The target is an HTH MarR-type domain-containing protein from Acinetobacter. Its site is a mostly helical surface with a few loop residues, and the binder is an antibody Fv.

Target sequence: MRCARMFSDEVNTILLPYQLNYSLWQVMFVIQEKQGCTSIEIAEYLNVSKPSIAKRTQILAQLNIVSQVQTEDRRQKKLVLSPSGQKMYLQCAAEIDQFEQQLIQHLNQQEILRSVQVLHQISNALEASKAGTNHE

Starting design: VH: EVQLVQSGAEVKKPGESLKISCKGSGYTFTVLVIGWVRQMPGKGLEWMGDIIVAYPVAYYSEKFKVQVTISADKSISTAYLQWSSLKASDTAMYYCARIVPPIGMAFAYWGQGTLVTVSS VL: DIVMTQTPLSLSVTPGQPASISCRSSQSLDVEGFPSRLHWYLQKPGQSPQLLIYEVSKRFEGVPDRFSGSGSGTDFTLKISRVEAEDVGVYYCMQSHTDPYTFGQGTKVEIK

Binder residues carry HC or LC for the heavy or light chain, and unprefixed residues are the target's. Numbering runs sequentially along each chain. Every structure and every change in binding here comes from computation, with nothing measured.

In the starting model, HC D50 and LC D99 both form salt bridges with K87. The first two heavy-chain loops lie along the target from K87 to Q98, while CDR-H3 and CDR-L1 meet the stretch from L16 to Q19.

## Trial 1: HC D50 and LC R37

Swapping in HC D50L/LC R37N is predicted to leave a much weaker binder. Leucine cannot keep the aspartate's salt bridge to K87. Asparagine is probably too short to stand in for the arginine, which hydrogen-bonds to the P17 backbone and lies against Y18 and Q19. Either loss could matter, but the variant has no reliable pose to examine.

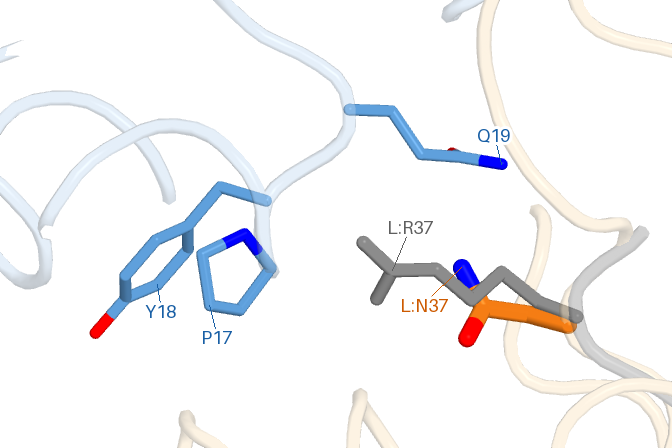
LC R37N laid onto the earlier pose near P17, Y18 and Q19, with the old side chain gray, the new one orange and target residues blue. In every panel, a dashed line is a polar contact in that particular model; the description keeps to bonds found in a majority of the models.

## Trial 2: LC E32 and F34

With LC E32N/F34R, predicted affinity falls far below the baseline. LC E32 only grazes K55 and Q62, whereas the LC F34 ring rests against L16 and Q19. I suspect the charged arginine suits that packing role poorly, though the new contacts are uncertain.

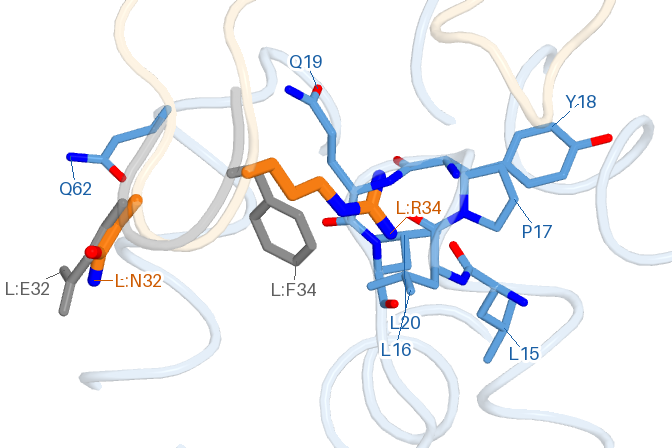
LC E32N/F34R laid onto the earlier pose, with target L15 through L20 and Q62.

## Trial 3: HC Y59 and LC H97

HC Y59N/LC H97R sharply weakens modelled binding. The tyrosine lies against K87, and asparagine offers much less surface to cover a lysine. Arginine adds length and charge where the histidine just brushes Q62 and N64. Neither new side chain can be placed with confidence.

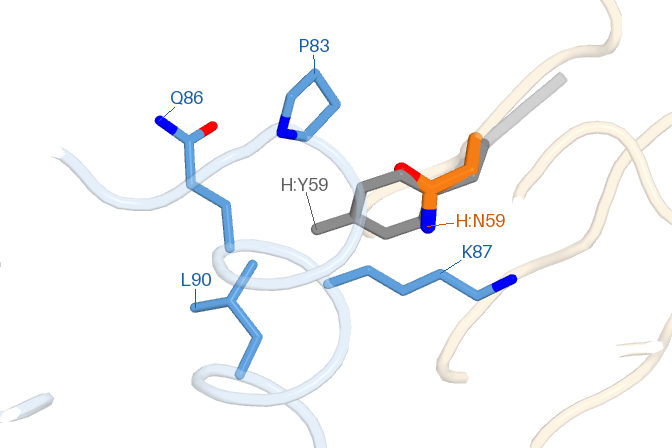
HC Y59N beside P83, Q86, K87 and L90.

## Trial 4: HC T28 and Y55

Introducing HC T28D/Y55F is expected to give a weaker binder. HC T28 scarcely reaches Q98, while HC Y55 packs against L90 and A94 and hydrogen-bonds to the L90 backbone. Phenylalanine keeps the ring without its hydroxyl, but with no dependable pose I cannot separate that loss from the added charge at HC 28.

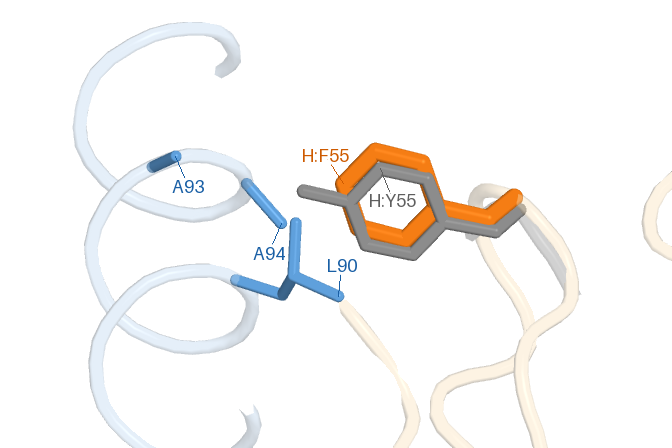
HC Y55F beside L90, A93 and A94.

## Trial 5: HC V33 and LC E32

For HC V33R/LC E32F, computed affinity is greatly diminished. The compact valine sits against Q91, and an arginine there might crowd the interface and repel nearby K87. The phenylalanine replaces a glutamate that makes only marginal contact. The model settles on no clear arrangement, so this is inference.

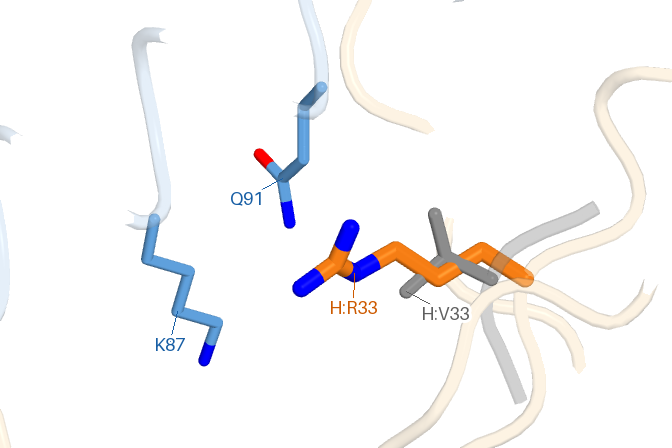
HC V33R laid onto the earlier pose, with K87 and Q91.

## Trial 6: HC T28 and P101

HC T28L/P101F is predicted to weaken binding severely. HC T28 is peripheral, but the proline contacts Y18 and restricts the CDR-H3 backbone. A bulky phenylalanine could disturb both fit and loop shape, although its position is unresolved.

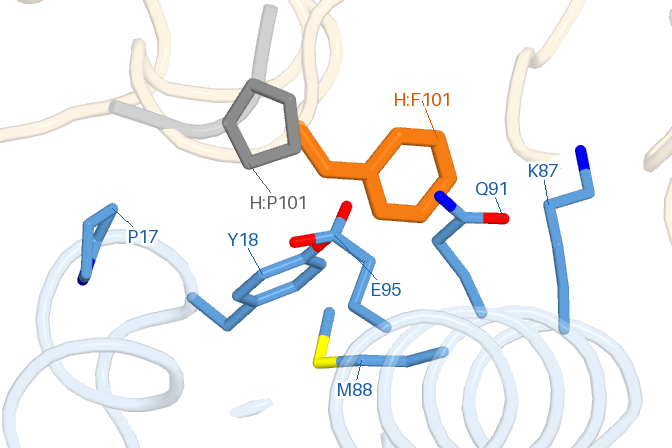
HC P101F among P17, Y18, K87, M88, Q91 and E95.

## Trial 7: HC Y55 and LC F34

Putting in HC Y55M/LC F34T leaves a far weaker predicted binder. Two aromatic rings go at once, one from L90 and A94, the other from L16 and Q19. No trustworthy pose emerges, but threonine in particular seems too small to cover the same surface.

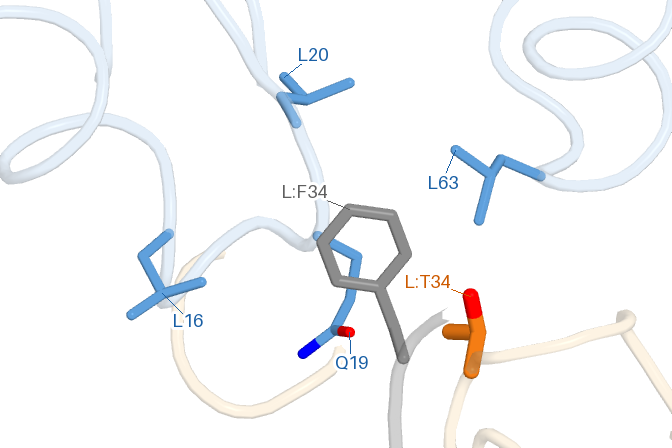
LC F34T beside L16, Q19, L20 and L63.

## Trial 8: HC V31 and P101

With HC V31A/P101V, modelled affinity drops below the baseline. Alanine trims a side chain that rests on Q98, and valine replaces the proline against Y18. The new geometry is uncertain, but keeping both positions nonpolar is apparently not enough.

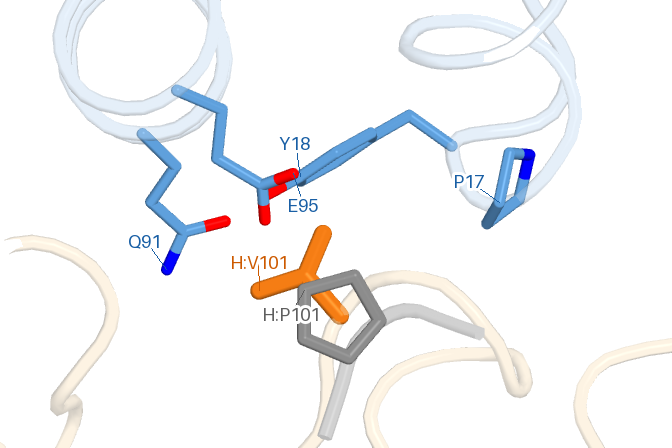
HC P101V laid onto the earlier pose, with P17, Y18, Q91 and E95.

## Trial 9: HC T28 and LC D99

HC T28H/LC D99Y greatly weakens computed binding. Tyrosine removes one of the two carboxylates paired with K87. That seems a likelier cause than altering the threonine's faint contact with Q98, though there is no firm pose to confirm it. The starting design remains the baseline.

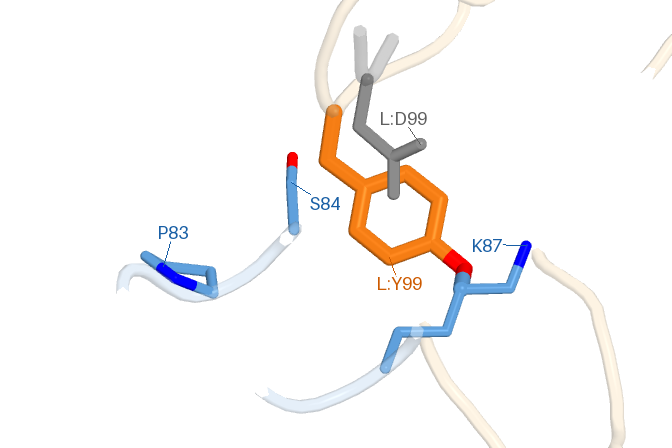
LC D99Y beside P83, S84 and K87.

## Trial 10: HC A106 and LC P35

Swapping in HC A106S/LC P35A is predicted to make a stronger binder. HC 106 has no persistent target contact before or after, and LC 35 goes from a backbone hydrogen bond with Q19 to a light touch. Elsewhere, HC Y55 gains a hydrogen bond to the A94 backbone.

The local contacts do not explain the gain, which may come from the loops settling differently. Both replacements pass into the new baseline.

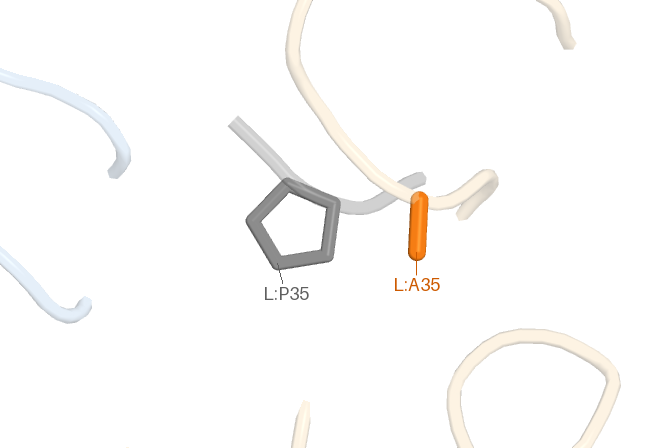
LC P35A, with no target residue near enough to be drawn.

## Trial 11: HC F29 and Y55

For HC F29S/Y55K, predicted affinity is far below the new baseline. HC F29 only skims E95 and Q98, while the tyrosine packs against L90 and A94 and hydrogen-bonds to both backbones. Lysine is unlikely to reproduce all of that, and the phenylalanine may support CDR-H1 from within. Without a reliable pose, I cannot apportion the loss.

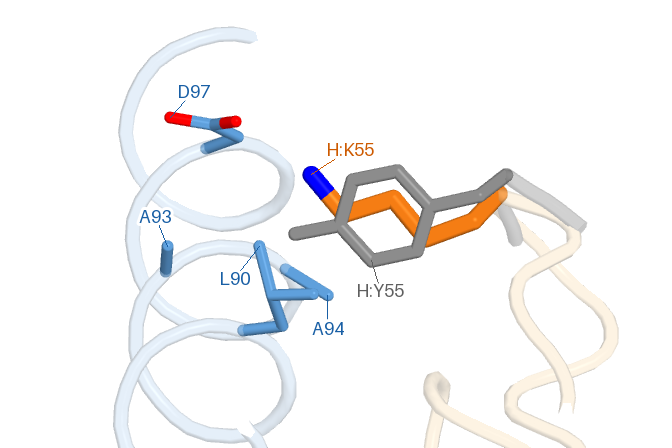
HC Y55K beside L90, A93, A94 and D97.

## Trial 12: HC T30 and M105

HC T30L/M105L weakens binding in the prediction. HC 30 loses its glancing contact with E95, and neighbouring HC V31 comes away from A94. Leucine at HC 105 still meets Y18, as methionine does. The cost could lie in a displaced CDR-H1 or in the fit of a branched side chain at HC 105.

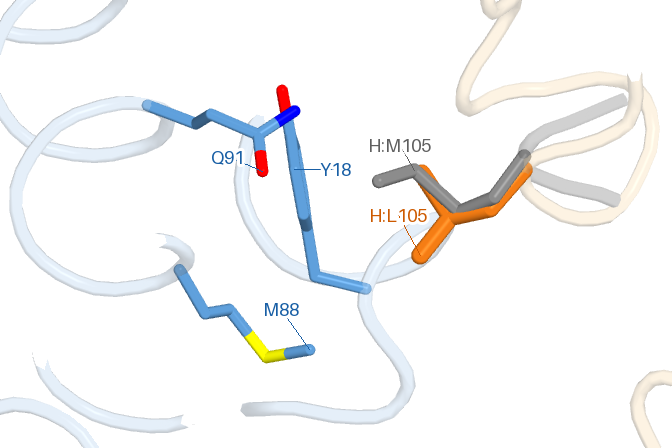
HC M105L beside Y18, M88 and Q91.

## Trial 13: HC F29 and T30

Introducing HC F29S/T30L is expected to leave a weaker binder. Both original residues touch the target only lightly; now the serine makes no lasting contact and the leucine rests on Q98. LC T98 and LC D99 gain packing against N64 and S84, respectively. However, HC Y55 loses both backbone hydrogen bonds and its packing with L90, suggesting that changes in CDR-H1 spread to the adjacent loop.

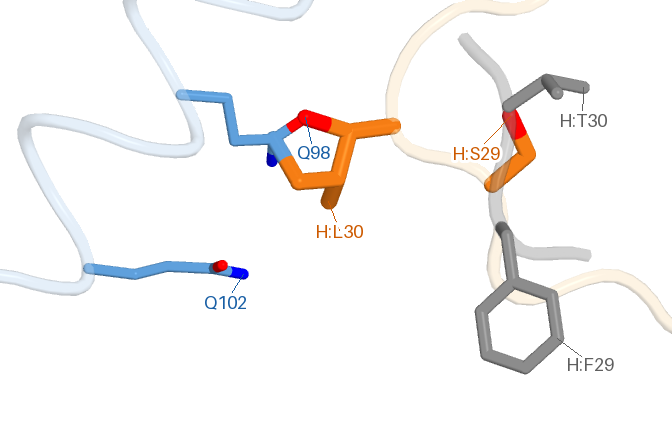
HC F29S/T30L near Q98 and Q102, with the old binder laid onto the new pose.

## Trial 14: HC F29 and LC H97

With HC F29S/LC H97L, computed affinity is diminished. In this baseline the histidine hydrogen-bonds to N64, whereas leucine merely brushes Q62 and L63. The serine keeps only a faint contact with Q98. HC Y55 also loses its bond to A94, and LC D99 its packing against K87, so either replacement could contribute. The baseline is still the design from trial 10.

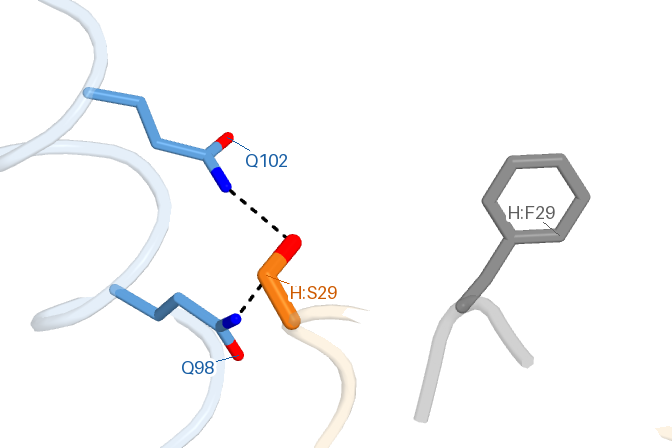
HC F29S near Q98 and Q102, with the old binder laid onto the new pose.

## Trial 15: HC Y55 and P102

HC Y55K/P102S strengthens predicted binding, and both replacements are kept. Lysine retains packing against L90, presumably through its methylenes, but gives up A94 and the tyrosine's hydrogen bonds. Serine at HC 102 contacts Y18, where proline meets P17.

The pose shifts as well. HC T30 picks up A94, HC V31 moves from A94 and E95 to L90 and Q91, and HC I52 leaves Q91. The same lysine fares badly alongside HC F29S in trial 11, so its partner matters. Removing the proline may let the Fv reseat, but neither replacement is tested alone.

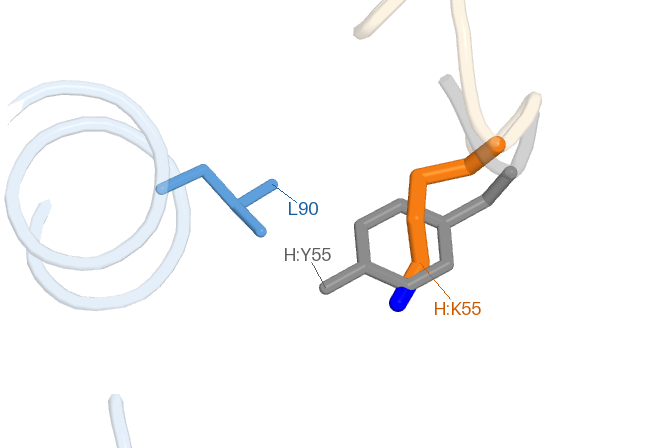
HC Y55K beside L90, with the old binder laid onto the new pose.

## The resulting design

The best design comes from trial 15 and carries HC Y55K/P102S/A106S with LC P35A. It is predicted to bind far better than the start, with moderate confidence in the modelled interface.

Final sequence: VH: EVQLVQSGAEVKKPGESLKISCKGSGYTFTVLVIGWVRQMPGKGLEWMGDIIVAKPVAYYSEKFKVQVTISADKSISTAYLQWSSLKASDTAMYYCARIVPSIGMSFAYWGQGTLVTVSS VL: DIVMTQTPLSLSVTPGQPASISCRSSQSLDVEGFASRLHWYLQKPGQSPQLLIYEVSKRFEGVPDRFSGSGSGTDFTLKISRVEAEDVGVYYCMQSHTDPYTFGQGTKVEIK

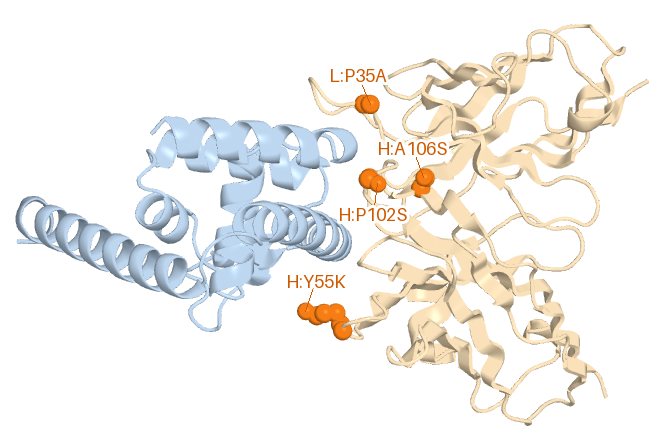
The whole final complex, with the target pale blue, the binder pale orange and side chains that differ from the start as orange spheres.

## What the target wants

The predictions favor surrounding K87 with an acid and close packing. HC D50 supplies the salt bridge, while HC V33, I52, Y59, P101 and M105 supply nonpolar and aromatic surface. Further along that helix, compact HC T30 and V31 and the long HC K55 cover L90, Q91 and A94. Y18 is met by HC P101 and the small HC S102.

On the light chain, they favor an aromatic LC F34 against Q19, I59 and L63, with hydrogen-bonding partners around it. In the final model, LC E55 and the LC A35 backbone bond to Q19, LC R37 to the L63 backbone, and LC Y101 to S84.

The predictions argue against removing the acids at HC 50 and LC 99, putting a long cation at HC 33, replacing HC P101, or stripping the rings from HC F29, HC Y59 and LC F34. Each caution rests on paired replacements, so it is an inference about the single position. The favored designs keep those residues and vary the loops around them.